# Binding the helix and sheet of YafP

The starting design is a 76-residue helical minibinder, modelled against a helix and neighbouring strands of YafP, a putative N-acetyltransferase from Phaeobacter.

Target: MSDAAKGRLRAADPSDAAALARVFFRAIHIGAASAYDDAQRNAWCPAMPPTERFEDRLRDGRRTWVWVMPFNGEEQPVAFIDLQSKGDGLGHIDMLFCDPDVAGQGIASRLFTYLEQFARELRLTCLRVEASELAAPLFKSRGFVVLERQDIRRNNVTLHNYRMEKHL

Starting design: DDSAEEIIEILADAFDDEEERRAFIAQWRRIRERARRRGRNDPEVRAMLREMARKFPEIFRNFGLDNPLEFLLELL

In silico complex, binder last:
Amino acid sequence: MSDAAKGRLRAADPSDAAALARVFFRAIHIGAASAYDDAQRNAWCPAMPPTERFEDRLRDGRRTWVWVMPFNGEEQPVAFIDLQSKGDGLGHIDMLFCDPDVAGQGIASRLFTYLEQFARELRLTCLRVEASELAAPLFKSRGFVVLERQDIRRNNVTLHNYRMEKHL
Amino acid sequence: DDSAEEIIEILADAFDDEEERRAFIAQWRRIRERARRRGRNDPEVRAMLREMARKFPEIFRNFGLDNPLEFLLELL
């Protein structure tokens, strides 16, 4: 357990929304700098997302889990993963982000381990994700296969990700 | 296997009280050992899982588990 690894997993609730927006912003602009240039990161995340965007996500029927860690006597979310049921046994992982200050401590892997078991309990038969360069190695190590590399254009900037799947 | 033990550790991380944490893990291990010998569908294994779910309800609610018994059965 790392010095900062006095954290734990829990289900998210709507009051986490501001923290999730912050983790999303920081993961993209700081964490993803090794794989995406400034223009790409700005196209992906042009500004701190409004808190209500994450409130809406947390209330739309998806399942979200957070990793929380103590800061100043308060537990604060520093990573999250979510799962959408898409029908016909298909689950979609829409987001997986970890604050760069705690990256490399196995947090994303633990979030996925829990999500995968939850998906099996729901009797899902397939998980899909559009993984960034940073996330793709985790999903490959967990048995996902790359179906294709996708190019997405935003404001004359091309962002790429990898459409991946794992049969359960 | 490795995944099931990792998940139990993730759940156990939620305990503030070390004695409760150890009791939770100890109960899981007793259930797993009996399931190894008798099969996961053994009536006593299922009764032990219900007792575990009843004894530690806050943990399962904290993780958003609507059906803790089914979740634990899938881990076996």

The binder's helices 1 and 5 lie against the target helix that carries R110, T113, Y114 and Q117. The end of binder helix 4 and the following loop reach the strands around target A11 and W65. All structures and outcomes described here are computed, not measured.

## Contacts along the target helix

The first mutant, E6Q, I10T and L75K, is predicted to bind far worse than the starting design. Originally, binder E6 hydrogen-bonds to target T113, I10 lies against L9 and R110, and L75 rests on Q117. The mutant has no reliable pose, but making I10 and L75 polar may weaken the packing.

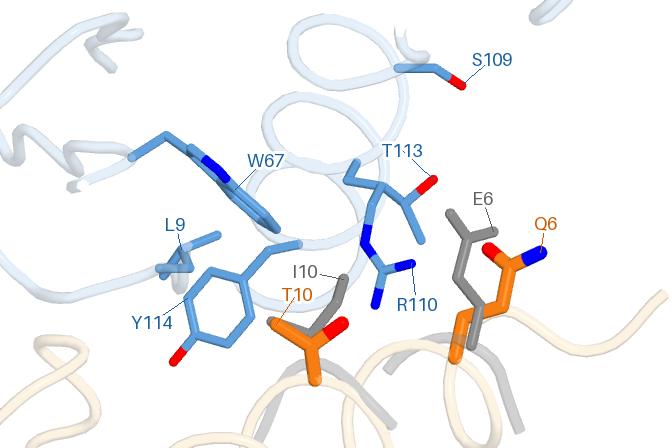
I10T and E6Q overlaid on the earlier pose near target L9, R110 and T113, with old side chains gray, new ones orange and target residues blue. Throughout, dashed lines are the polar contacts of just the one model drawn; the text counts only contacts that most of the models share.

Combining E6W, L65I and L75Y is predicted to be severely damaging. The swaps put large rings where the binder meets target T113 and Q117, and reshape the loop leucine that touches F118. Crowding is possible, though the placement is too uncertain to tell.

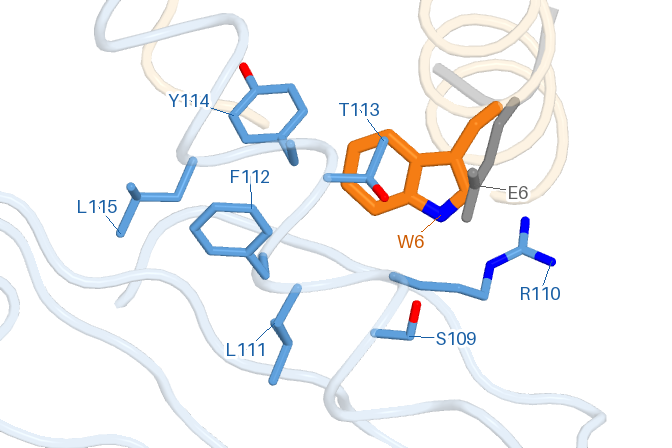
E6W overlaid on the earlier pose near target R110, T113 and Y114.

With I7K, A14S and E74K, the binder greatly underperforms in silico and finds no convincing position. Binder A14 and E74 only graze the target, whereas I7 in helix 1 sits against T113 and Q117. A charged lysine may suit that packing role poorly.

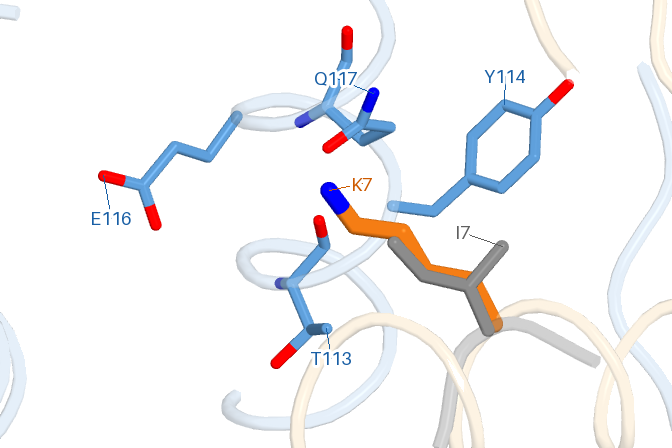
I7K overlaid on the earlier pose near target T113, Y114 and Q117.

## The strands and the ends of the site

I7T, A14R and F63S together are predicted to impair binding sharply. Binder F63, ending helix 4, nestles against target L9, R10 and Y114. Serine would remove most of that surface, while R14 would bring positive charge near target R8. No dependable model is available to check either idea.

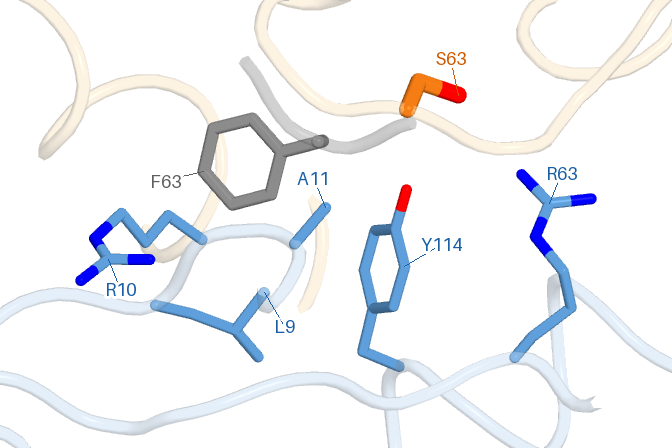
F63S overlaid on the earlier pose near target L9, R10 and Y114.

The mutant carrying G64K, E70D and F71T is predicted to bind much worse, with its pose unresolved. Before the swaps, loop residue G64 makes a backbone hydrogen bond to target R63, E70 pairs with R123, and F71 in helix 5 covers Y114, Q117 and E121. Threonine probably cannot replace so broad a ring.

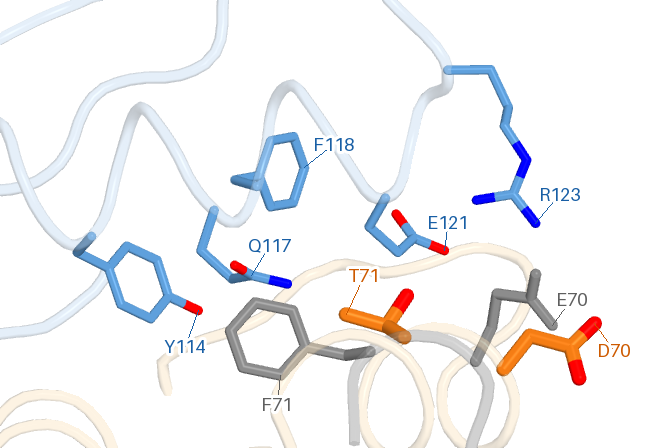
F71T and E70D overlaid on the earlier pose near target Y114, Q117, E121 and R123.

The next mutant, D13Y, E70R and E74I, underperforms in silico. It removes the acids that form salt bridges at opposite ends of the site, binder D13 with target R110 and E70 with R123. What the new side chains do remains uncertain, so none can be singled out.

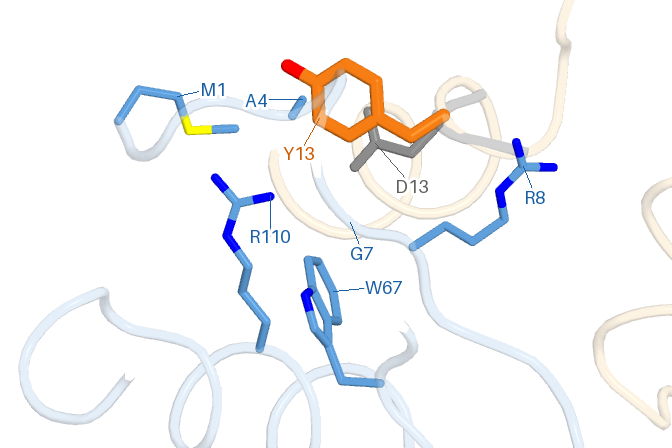
D13Y near target R8, W67 and R110.

E6I, A14N and F63L are together predicted to improve binding greatly. Binder I6 gives up the hydrogen bond to target T113 but still packs there. N14 hydrogen-bonds to R8 and the backbone of L9, where alanine offered little. L63 loses R10 but keeps L9, Y114 and the backbone hydrogen bonds to W65 and Y114.

Elsewhere on the binder, I10 now reaches target Y114, and E9 replaces D13 as the partner of R110. Helix 1 seems better seated, although the credit cannot be divided among the swaps. All three are carried forward as the best design so far.

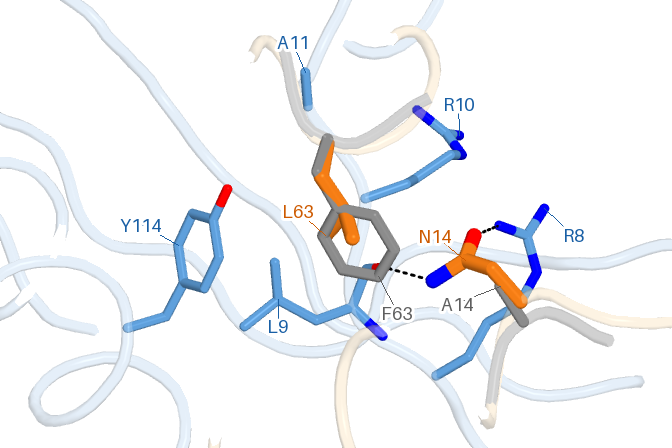
F63L and A14N beside target R8, L9, R10 and Y114.

## The charged rim and the aromatic patch

Adding D13E, E74L and L75F to that design is predicted to impair binding. Binder E13 forms a salt bridge with target R110, where D13 leaned on R8, and F75 retains the contact with Q117. However, L74 trades a salt bridge with R123 for packing on Q117 and E121, and I10 leaves R110. The gains apparently fail to cover the losses.

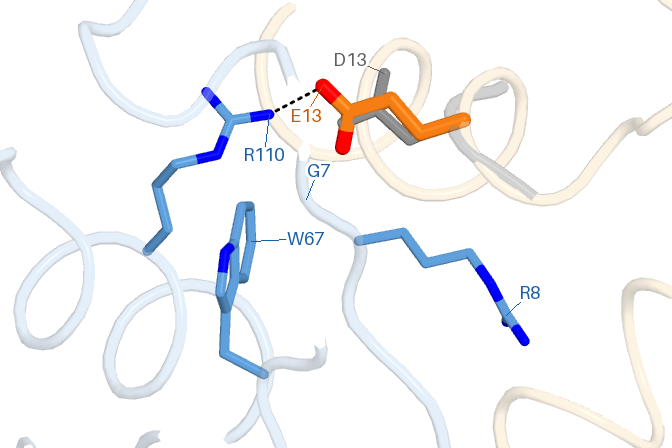
D13E near target R8 and R110.

E9A, F71H and L75M are predicted to be highly damaging in combination, and the binding mode becomes unclear. Alanine cannot keep binder E9's salt bridge with target R110. Methionine keeps position 75 nonpolar, but histidine puts a smaller, more polar ring where F71 meets Y114.

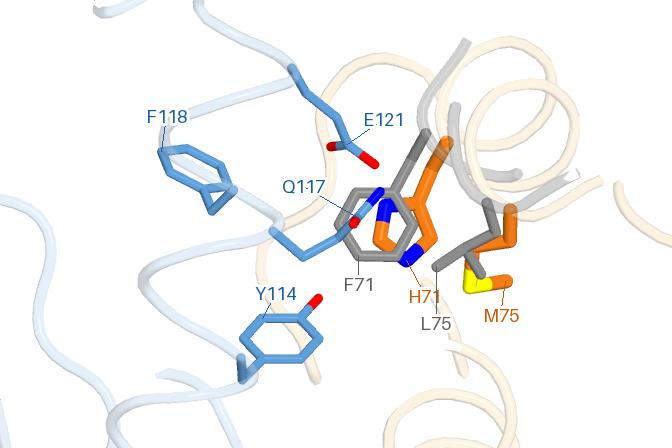
F71H and L75M near target Y114, Q117, F118 and E121.

With E9V, G64Y and E74D, the design is predicted to bind far worse. Binder Y64 packs widely on target A11, R63, T64, W65 and F118 and hydrogen-bonds to the T64 backbone, but neighbouring L63 loses its bond to W65. V9 gives up the R110 salt bridge, and D74, though still paired with R123, approaches the like-charged E121. Extra contact need not mean a better fit.

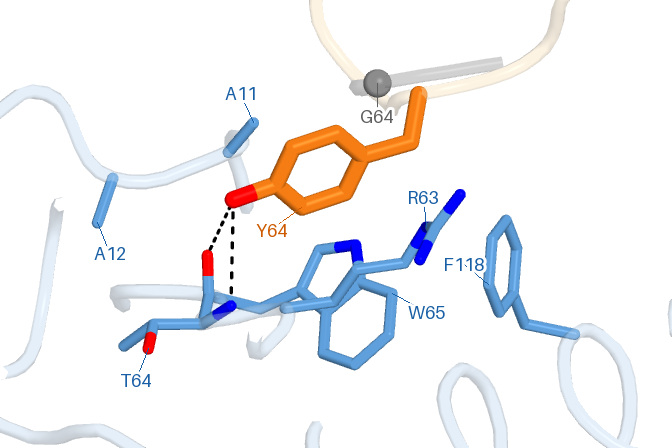
G64Y beside target A11, R63, T64, W65 and F118.

The mutant with I7K, L63H and L65F heavily underperforms in silico. Binder I7 and L63 both touch target Y114 in the best design so far, and both become polar, while the loop gains bulk beside F118. The nonpolar patch may be disrupted, but no trustworthy pose emerges.

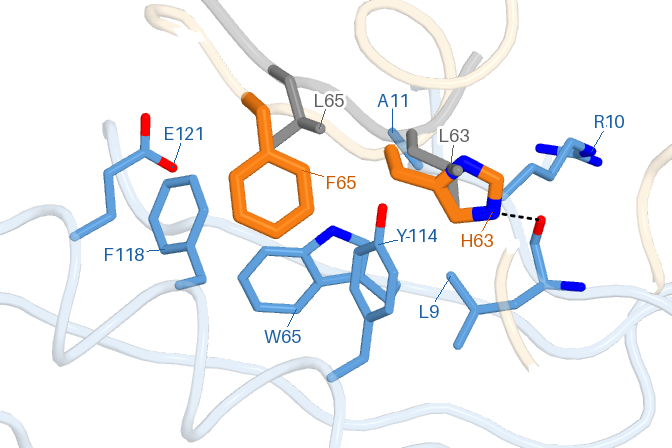
L63H and L65F near target L9, W65, Y114 and F118.

## The strand edge and the binder's loop

D13G, N14Y and E74D are predicted to impair binding severely, leaving the placement in doubt. Tyrosine is unlikely to reproduce binder N14's hydrogen bonds to target R8 and L9. Glycine may also loosen helix 1, and aspartate shortens the acid facing R123.

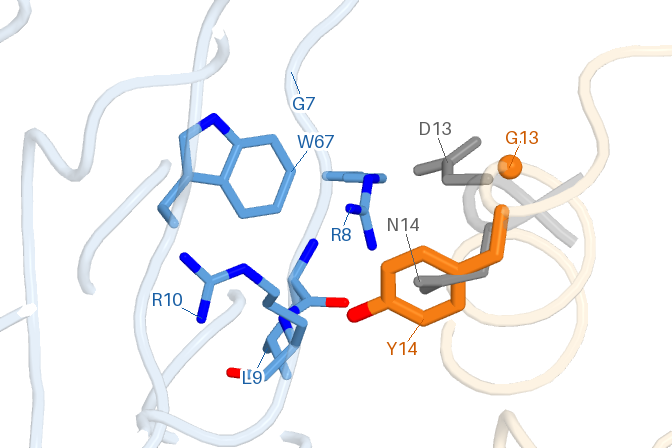
N14Y and D13G overlaid on the earlier pose near target R8 and L9.

The combination of L65V, F71Y and L75N is predicted to bind much worse. Binder V65 only brushes target F118, on which leucine packed. Y71 keeps Y114 but loses Q117 and E121, while N75 stays against Q117. Even conservative swaps seem able to thin the packing here.

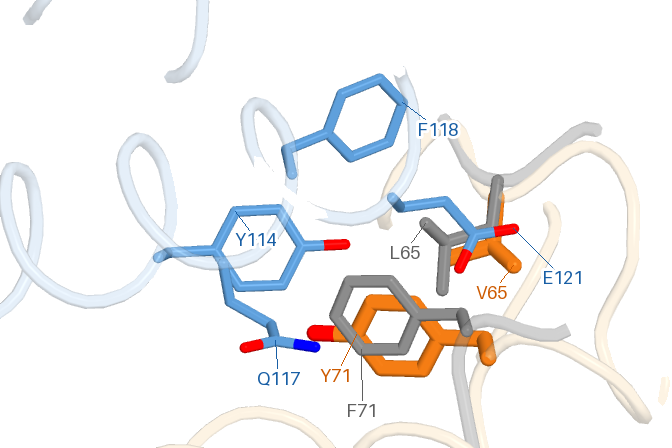
F71Y and L65V near target Y114, Q117, F118 and E121.

N62Y, L63N and D66G together are predicted to be very damaging, and no clear pose is found. Binder N62 holds target A11 through a backbone bond, which needs no particular side chain, and D66 only skims R63. Replacing L63 with a polar amide beside L9 and Y114 is a plausible cost.

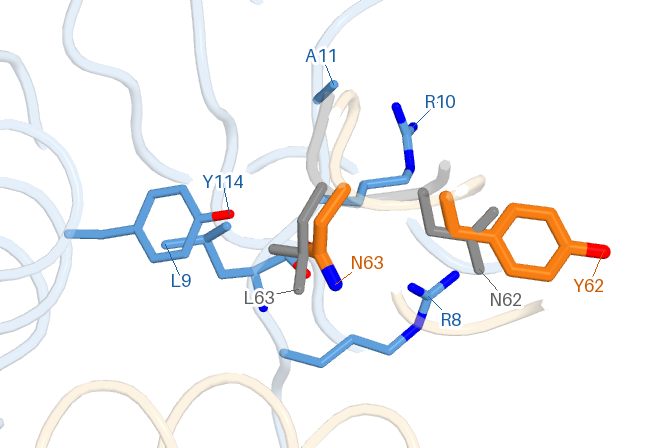
L63N and N62Y near target L9, A11 and Y114.

With L63F, G64V and E70P, the binder underperforms by a wide margin in silico. F63 still meets target L9 and Y114, but the backbone bonds to A11, R63 and W65 disappear. Binder L65 shifts toward E121 and L122, F71 leaves Y114, and P70 has no lasting contact. Valine and proline both restrict the backbone and may pull the loop off the strands.

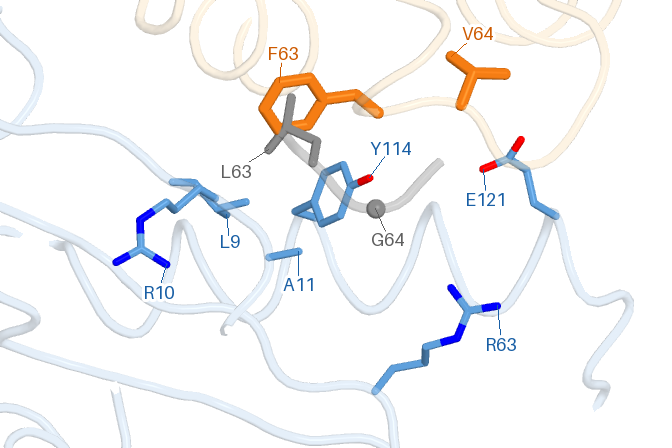
L63F and G64V near target L9, A11, R63, Y114 and E121.

## Helix 1 and its surroundings

I7D, E9Y and L63Y are predicted to make binding far worse. Aspartate puts a charge where binder I7 packs on target T113, Y114 and Q117, Y9 cannot form the R110 salt bridge, and Y63 adds bulk near L9. The modelled position is too unreliable to separate these effects.

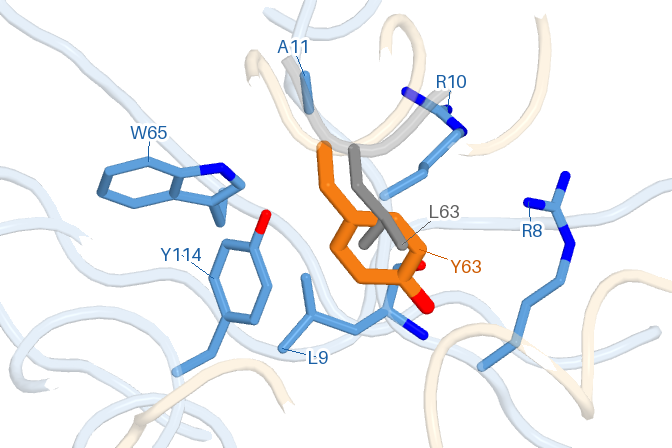
L63Y overlaid on the earlier pose near target L9, W65 and Y114.

The mutant bearing D2E, S3D and E70R outperforms the best design so far in silico, and its swaps are kept. Position 2 stays clear of the target. Binder D3 packs on T113, which serine scarcely reached, and forms a salt bridge with R142. R70 pairs with target E121 and hydrogen-bonds to its backbone, where glutamate hardly touched.

The new pairs apparently outweigh like charges nearby, target E116 for D3 and R123 for R70. E70R also appeared in an earlier mutant that fared worse, so its value may depend on context.

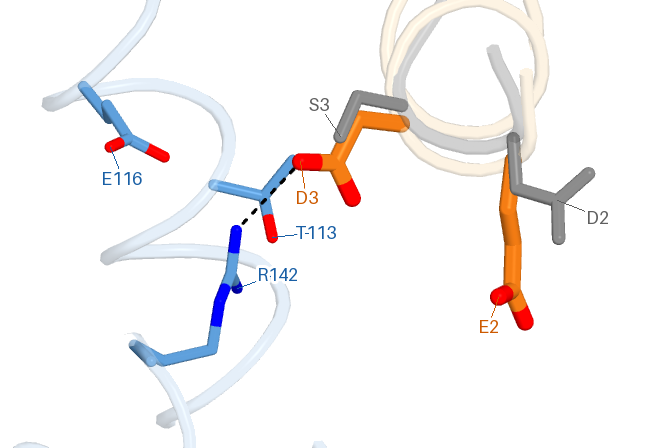
S3D and D2E near target T113, E116 and R142.

## The interface as a whole

The best design overall carries D2E, S3D, E6I, A14N, F63L and E70R. It is predicted to bind far better than the starting design, with a confidently modelled interface.

Final design: DEDAEIIIEILADNFDDEEERRAFIAQWRRIRERARRRGRNDPEVRAMLREMARKFPEIFRNLGLDNPLRFLLELL

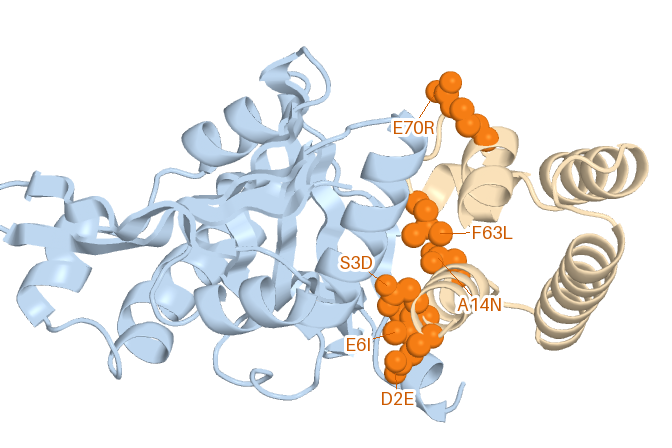
The final complex, with the target pale blue, the binder pale orange and side chains that differ from the start as orange spheres.

Because swaps always came in groups, preferences at single positions are inferences. The predictions favor a nonpolar core over target L9, T113, Y114, Q117 and F118, supplied by binder I6, I7, I10, L63, L65, F71 and L75. They also favor keeping G64, in a segment whose backbone bonds to target A11, R63, W65 and Y114.

Around that core, the preferred groups match their partners: an amide at binder position 14 for target R8 and the L9 backbone, acids at 3, 9 and 66 for R142, R110 and R63, and arginine at 70 for E121. The predictions argue against polar or charged replacements at 7, 63 and 71, any side chain tried at 64, and losing the acid at 9.